The target is a Cupin 2 conserved barrel domain-containing protein.

Target sequence: MRAAGSGAASEEAAKSMNVIDPARPATHALDAMIEAPDHHAVLLENGKVRVLDTRVEPGQRTPVHAHEWPAALYVLSWSDFVRYDMHGNVLVDSRTFPARPAVGSALWGGPIGPHHVENVGSEVLHILAVEIKE

Starting minibinder: MPTRDDVRRLIRAIGAVAIQELTGSDEPPSDEQIDAILRELGLGDLDAFTDEQMDRIAARLAVAPPDERFRQ

Predicted complex (target, then binder):
Amino acid sequence: MRAAGSGAASEEAAKSMNVIDPARPATHALDAMIEAPDHHAVLLENGKVRVLDTRVEPGQRTPVHAHEWPAALYVLSWSDFVRYDMHGNVLVDSRTFPARPAVGSALWGGPIGPHHVENVGSEVLHILAVEIKE
Amino acid sequence: MPTRDDVRRLIRAIGAVAIQELTGSDEPPSDEQIDAILRELGLGDLDAFTDEQMDRIAARLAVAPPDERFRQ
Repeated sequence: MRAAGSGAASEEAAKSMNVIDPARPATHALDAMIEAPDHHAVLLENGKVRVLDTRVEPGQRTPVHAHEWPAALYVLSWSDFVRYDMHGNVLVDSRTFPARPAVGSALWGGPIGPHHVENVGSEVLHILAVEIKE
Repeated sequence: MPTRDDVRRLIRAIGAVAIQELTGSDEPPSDEQIDAILRELGLGDLDAFTDEQMDRIAARLAVAPPDERFRQ
């Protein structure tokens, strides 16, 4: 019996399911779908884009993760957040923004190295991210 | 209730931001430019989305529809 073969078969099955829609998989070891799957869901993926439904509930903190691609971000619900690097230093505090983004607006975000996000507001931080793989 | 038009509006807003950022342009993109970038990204034909993909996107819009407080 091969216990390792069982684990390897599960990984191969998961990779095979991704090939149904010809996606170019992320290469970053801390990719959001690896490290923060409870806060990101893939709605659509092809060789050019990956569409993520991103949610962080009030009081939640995400695991440390990364986004290797820039993204167009569509705001479904806004809440104040703090972004930390992997050492816990504050990188961004949305409470210092001059204005909160409107629901229904689109924003642009560059690739983000290892970080985690804490929702410090009282609403869901809910953003549909269209990652552009080019 | 979110419709295909609501999804189209979301996708076109995505395309508009993407083309402005990728070209560095301050000008609002034309419909033709938006059509072109969306086609390049594989998002230009909503009929190419499966019904399940459309439903999942629409369901997200329904949970957080455009808030009337933010509509002008």

All structures here are predicted, and every statement about binding is inferred from them rather than measured.

The first trial changes binder leucine 43 to tryptophan, in a loop that rests on target Leu44 and Val49. With tryptophan present, the binder's hold is predicted to loosen sharply, and the starting design remains the current lead. The variant cannot be placed reliably, perhaps because the indole is too large for this spot.

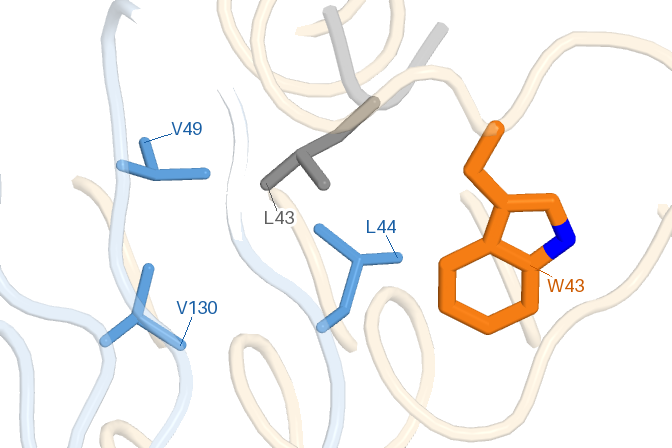
Leucine 43 to tryptophan, overlaid on the earlier pose, with the old side chain gray, the new one orange and target Leu44, Val49 and Val130 blue. Dashes in these pictures mark polar contacts in a single prediction; some don't hold up in repeat predictions, and the text doesn't count them.

Next comes alanine 64 to valine, where a binder loop meets target Leu76. For this variant, predicted binding improves greatly, making it the current lead. Val64 reaches target Val103 as well as Leu76, plausibly filling space that a methyl leaves empty. Binder Leu61 and Val63 also engage, and binder Arg71 gains a main-chain hydrogen bond with target Gly104, though some contacts elsewhere lapse.

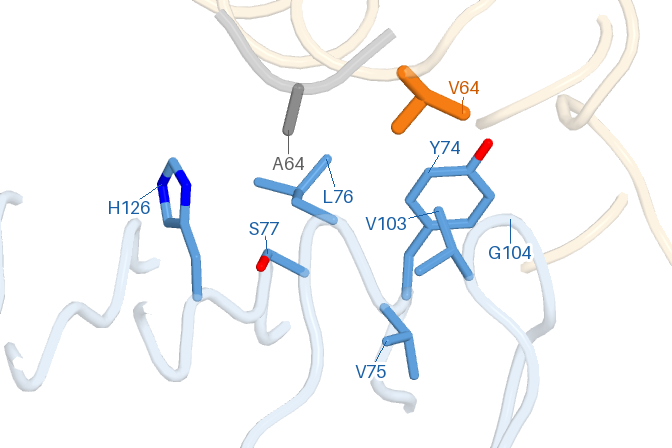
Alanine 64 to valine, with target Tyr74, Leu76, Val103 and Gly104.

Binder isoleucine 14 to leucine alters a first-helix residue lying against target Ala72 and Val130. The computed effect is strongly unfavorable, so isoleucine stays. No dependable pose emerges; in these surroundings, the fit may depend on where the side chain branches.

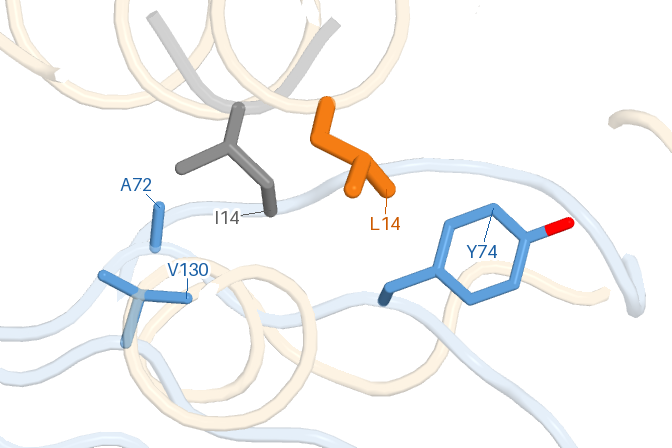
Isoleucine 14 to leucine, overlaid on the earlier pose, with target Ala72, Tyr74 and Val130.

In the same helix, isoleucine 11 to phenylalanine replaces a residue with no consistent target contact. The prediction is that it stabilizes binding, and it joins the current lead. Phe11 makes no lasting contact either, and binder Leu43 and Gln53 leave target Leu44, so the contacts do not explain the gain.

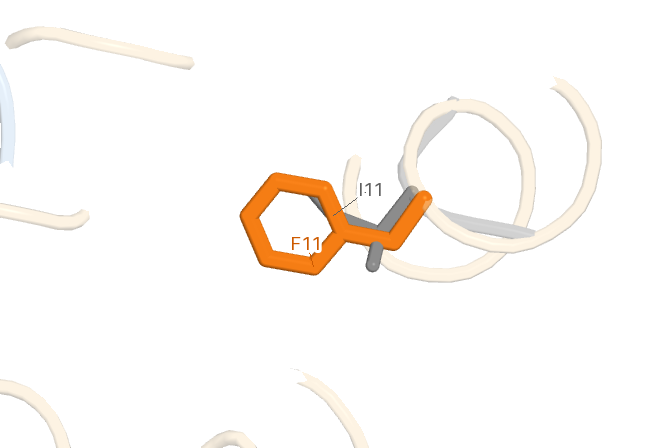
Isoleucine 11 to phenylalanine, with the old binder overlaid on the new pose and no target residue near enough to draw.

Binder alanine 13 to tyrosine enlarges a side chain that only grazes target Ala106. In the model this seems to make little difference, and it is not kept. Tyr13 lies against target Tyr74, Ser105 and Ala106 and hydrogen-bonds to the Ala106 backbone. However, binder Val17 loses target Ala106 and Trp108, which may cancel the benefit.

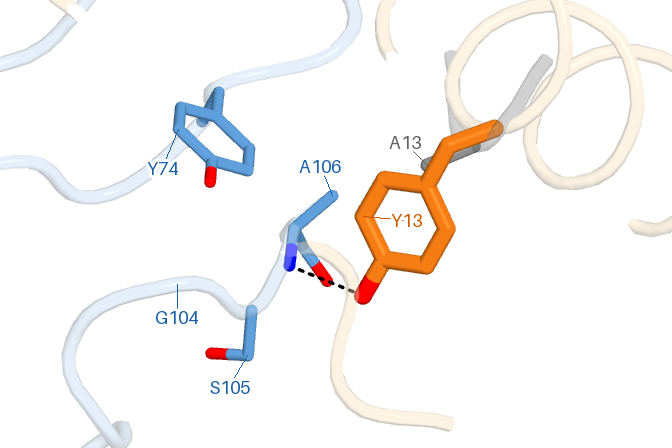
Alanine 13 to tyrosine, with target Tyr74, Ser105 and Ala106.

The next trial combines isoleucine 14 to lysine, glycine 42 to leucine and arginine 71 to lysine. In the binder, Ile14 touches target Ala72 and Val130, Gly42 brushes target Asn46, and Arg71 bonds to the target Gly104 backbone. The variant is predicted to be a far worse binder than the current lead. It has no reliable pose. A charge in a hydrophobic patch is a likely cause, though no substitution is isolated.

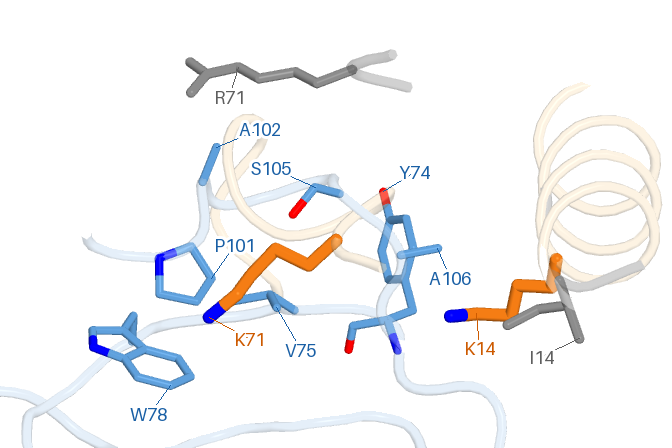
Isoleucine 14 and arginine 71 each to lysine, overlaid on the earlier pose, with target Tyr74, Ala102 and Ser105.

Isoleucine 37 to phenylalanine changes a residue in the binder's second helix that lacks a regular target partner. Provided the ring is present, the hold is expected to tighten, and this becomes the current lead. Phe37 meets target Ile132, presumably through its longer reach. Binder Val17, Ala18 and Leu43 also pick up target Leu107, Trp108 and Leu44, respectively.

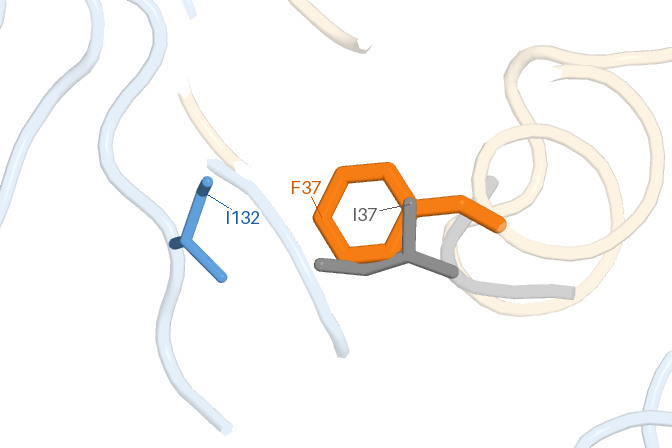
Isoleucine 37 to phenylalanine, with target Ile132.

Binder isoleucine 14, valine 17 and arginine 56 then all go to phenylalanine. Ile14 sits on target Ala72 and Val130, Val17 spans target Ala106 to Trp108, and Arg56 leans on target Leu43 while bonding to the target Val42 backbone. Modelled binding deteriorates severely, and none is kept. Phe14 and Phe17 add contacts, but Phe56 loses the hydrogen bond and binder Phe37 leaves target Ile132. Crowding or the missing bond could be responsible.

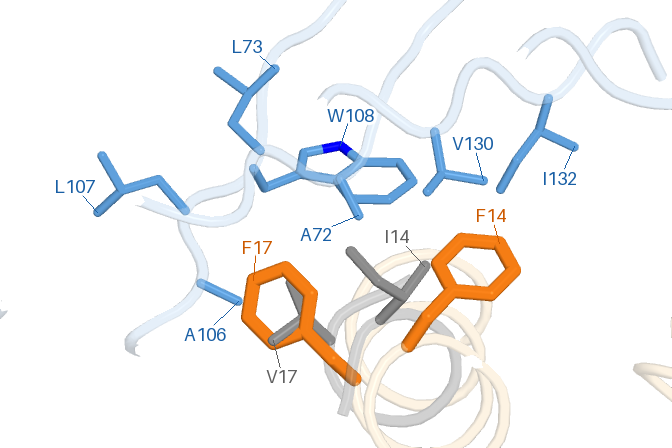
Valine 17 and isoleucine 14 each to phenylalanine, with target Ala72, Trp108, Val130 and Ile132.

In the binder's third helix, arginine 60 to lysine swaps a residue that salt-bridges target Asp53 and touches target Leu43 and Leu76. The predicted effect is neutral, so arginine stays. Lys60 keeps the bridge but loses both leucines, suggesting that those contacts add little.

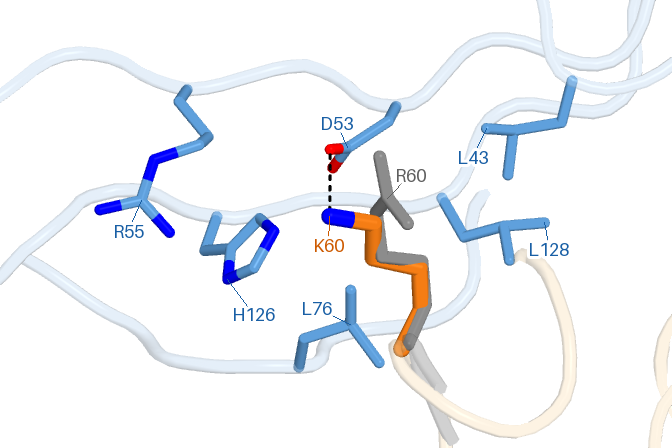
Arginine 60 to lysine, with target Leu43, Asp53 and Leu76.

Binder arginine 71 to tyrosine changes the loop residue whose main chain pairs with target Gly104. The computed verdict is neutral, leaving the current lead in place. Tyr71 adds packing against target Ala102 and Ser105 and preserves the backbone bond, which probably matters more than the side chain.

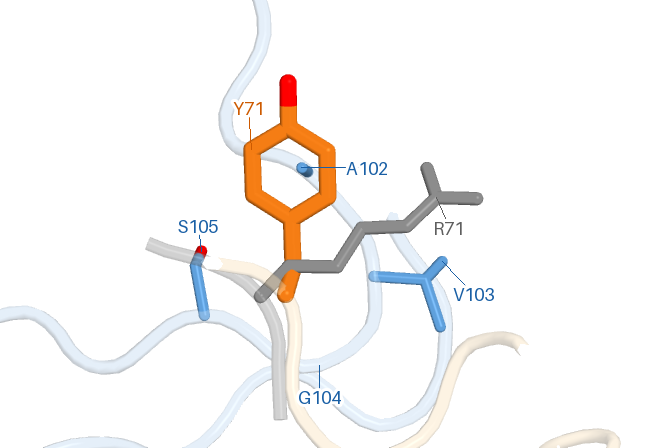
Arginine 71 to tyrosine, with target Ala102, Gly104 and Ser105.

Binder leucine 41 to alanine trims a residue that contacts target Val49 and Ile132 and bonds through its backbone to target Asn46. This seems to do almost nothing to predicted binding, and leucine is retained. Ala41 keeps only the hydrogen bond, so the packing here appears dispensable.

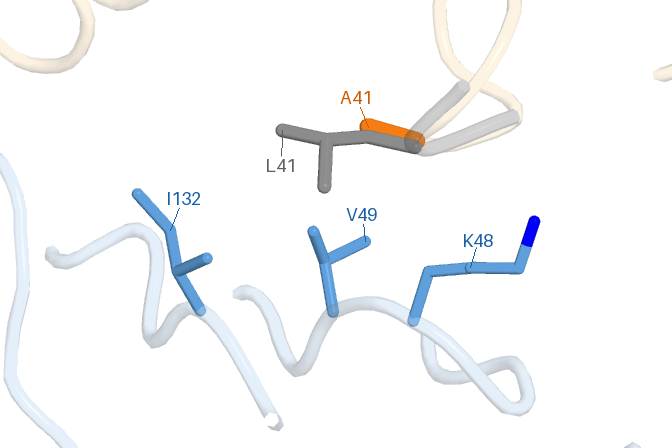
Leucine 41 to alanine, with target Lys48, Val49 and Ile132.

Leucine 10 to alanine, leucine 41 to phenylalanine and arginine 56 to proline come together. These binder residues touch, respectively, target Tyr74; Asn46, Val49 and Ile132; and Val42 and Leu43. Against this target, the variant is modelled as a worse binder than the current lead. Phe41 adds target Lys48 and Glu134, but Pro56 loses the hydrogen bond and the binder shifts. Proline may distort the third helix, although its share is unresolved.

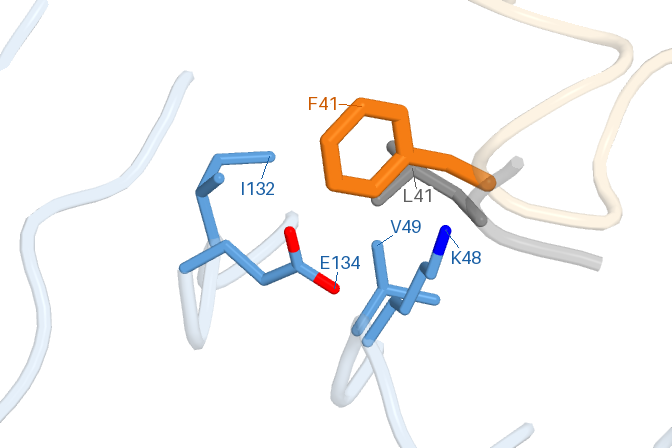
Leucine 41 to phenylalanine, with target Lys48, Val49, Ile132 and Glu134.

Another trial joins leucine 10 to tyrosine, leucine 61 to phenylalanine and glutamate 68 to tryptophan. Both binder leucines rest on target Tyr74, while the glutamate skims target Val103 and Gly104. With these present, the hold is predicted to loosen greatly, and they are dropped. Phe61 adds target Leu128 and Trp68 settles on target Gly104, but Tyr10 nearly loses target Tyr74 and binder Val64 leaves target Val103. The binder moves, possibly displaced by the combined bulk.

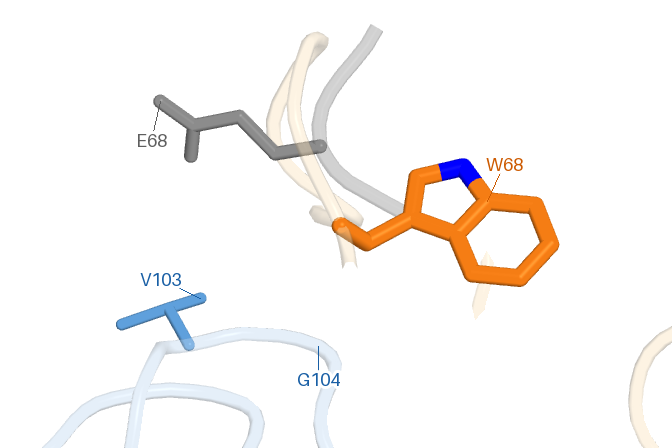
Glutamate 68 to tryptophan, with target Val103 and Gly104.

Next are phenylalanine 11 to leucine, arginine 56 to proline and arginine 69 to alanine. In the current lead, Phe11 grazes target Val130, Arg56 engages target Val42 and Leu43, and Arg69 makes a backbone hydrogen bond to target Tyr74. Predicted binding deteriorates sharply, so the current lead stands. The pose shifts, and the hydrogen bonds from binder positions 56, 69 and 71 disappear. Proline is again a suspect, but so is undoing Phe11.

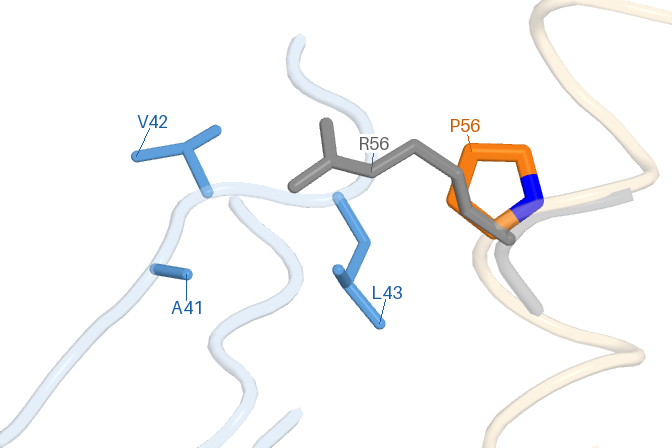
Arginine 56 to proline, with target Ala41, Val42 and Leu43.

Binder glutamate 68 to arginine reverses a charge at the fringe of target Val103 and Gly104. The modelled effect is neutral, and it is not carried forward. Arg68 stays equally peripheral, which probably explains why either charge serves.

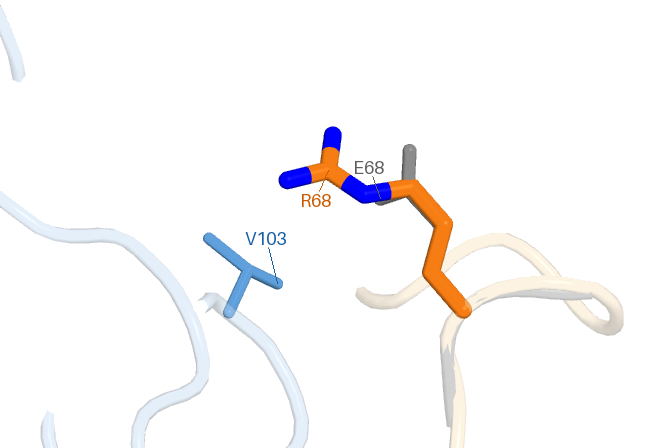
Glutamate 68 to arginine, with target Val103.

Aspartate 5 to glutamate, leucine 10 to phenylalanine and arginine 60 to valine follow. On the binder, Asp5 has no regular target contact, Leu10 meets target Tyr74, and Arg60 bridges to target Asp53. Together they are predicted to destabilize binding and are set aside. Phe10 adds target Leu128 and Val130, Val60 packs without a salt bridge, and binder Val17 loses target Leu107. The contacts single out no cause.

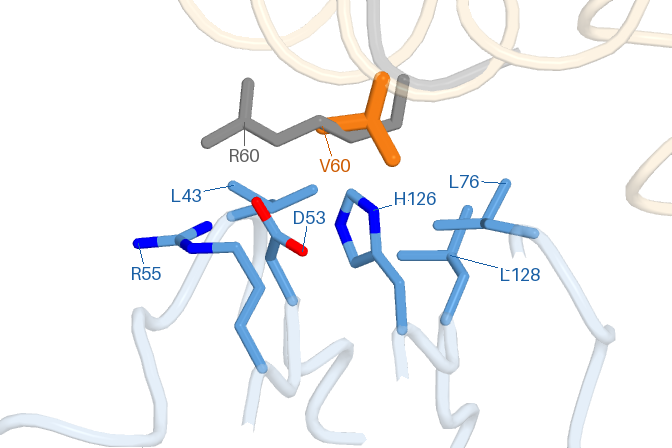
Arginine 60 to valine, with target Asp53, Leu76 and Leu128.

Binder leucine 43 to phenylalanine revisits the loop over target Leu44 and Val49. In the prediction this seems to hurt, so leucine stays. Phe43 keeps both partners, but binder Phe37 loses target Ile132 and binder Val17 loses target Leu107. As with tryptophan, a ring may be too bulky to let the rest of the interface settle.

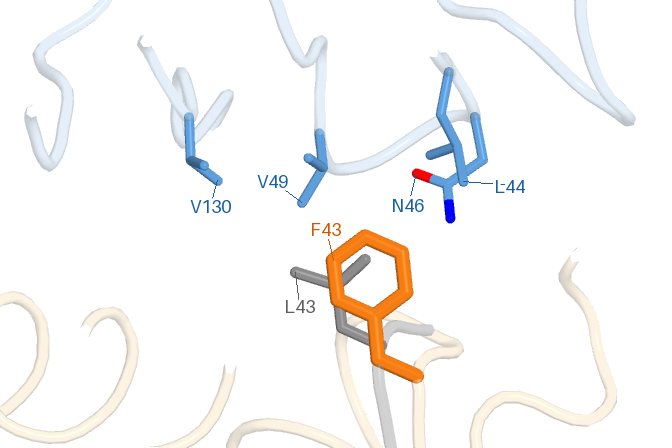
Leucine 43 to phenylalanine, with target Leu44, Asn46 and Val49.

Alanine 13 to tyrosine, isoleucine 14 to leucine and arginine 60 to alanine are then combined. In the binder, Ala13 brushes target Ala106, Ile14 contacts target Ala72 and Val130, and Arg60 engages target Leu43, Asp53 and Leu76. The variant is predicted to bind better than the current lead and replaces it. Tyr13 hydrogen-bonds to the backbone of target Gly104 and Ala106, Leu14 trades target Val130 for Tyr74, and binder Phe11 takes up target Val130. Ala60 gives up the salt bridge. Since Tyr13 alone was neutral and Leu14 alone very unfavorable in earlier leads, the gain probably depends on the combination or its surroundings.

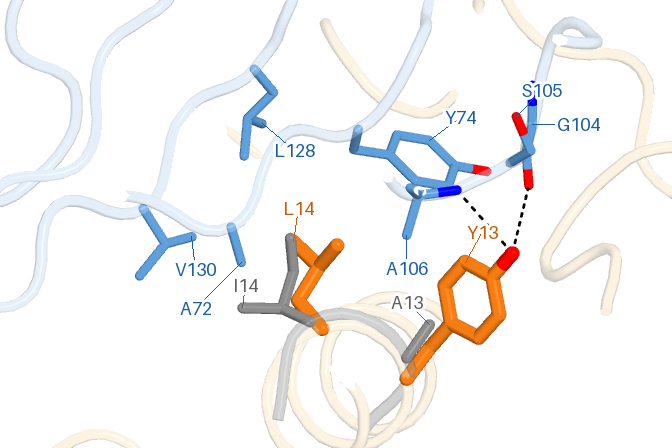
Isoleucine 14 to leucine and alanine 13 to tyrosine, with target Ala72, Tyr74, Gly104 and Ala106.

This variant ranks best overall, with predicted binding far better than the start. It carries Phe11, Tyr13, Leu14, Phe37, Ala60 and Val64.

Final sequence: MPTRDDVRRLFRYLGAVAIQELTGSDEPPSDEQIDAFLRELGLGDLDAFTDEQMDRIAAALAVVPPDERFRQ

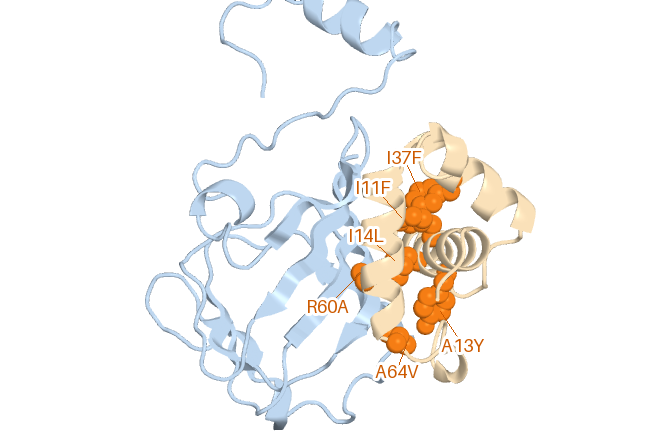
The final complex, with the target pale blue, the binder pale orange and side chains that differ from the start as orange spheres.

The predictions favor a binder that covers the target's hydrophobic strands with closely fitted side chains. Binder Leu10, Tyr13, Leu14 and Leu61 gather around target Tyr74, while binder Ala18, Glu21 and Leu22 cover target Trp108. Valine at binder position 64, against target Leu76 and Val103, gives the largest single gain. Phenylalanine is favored at 11 and 37, although Phe37 has no persistent target contact in the final complex. Position 43 prefers leucine against target Leu44 and Val49.

The favored polar contacts mostly involve the target's backbone, from binder Tyr13, Arg56, Phe70 and Arg71. The salt bridge to target Asp53 appears optional, and binder positions 41, 68 and 71 tolerate the single substitutions tried. The predictions argue against aromatic rings at binder position 43 and against changing position 14 without regard to its neighbors. More tentatively, since these come only in combinations, they disfavor a charge at 14, proline at 56 and several new rings at once, even where those rings add contacts.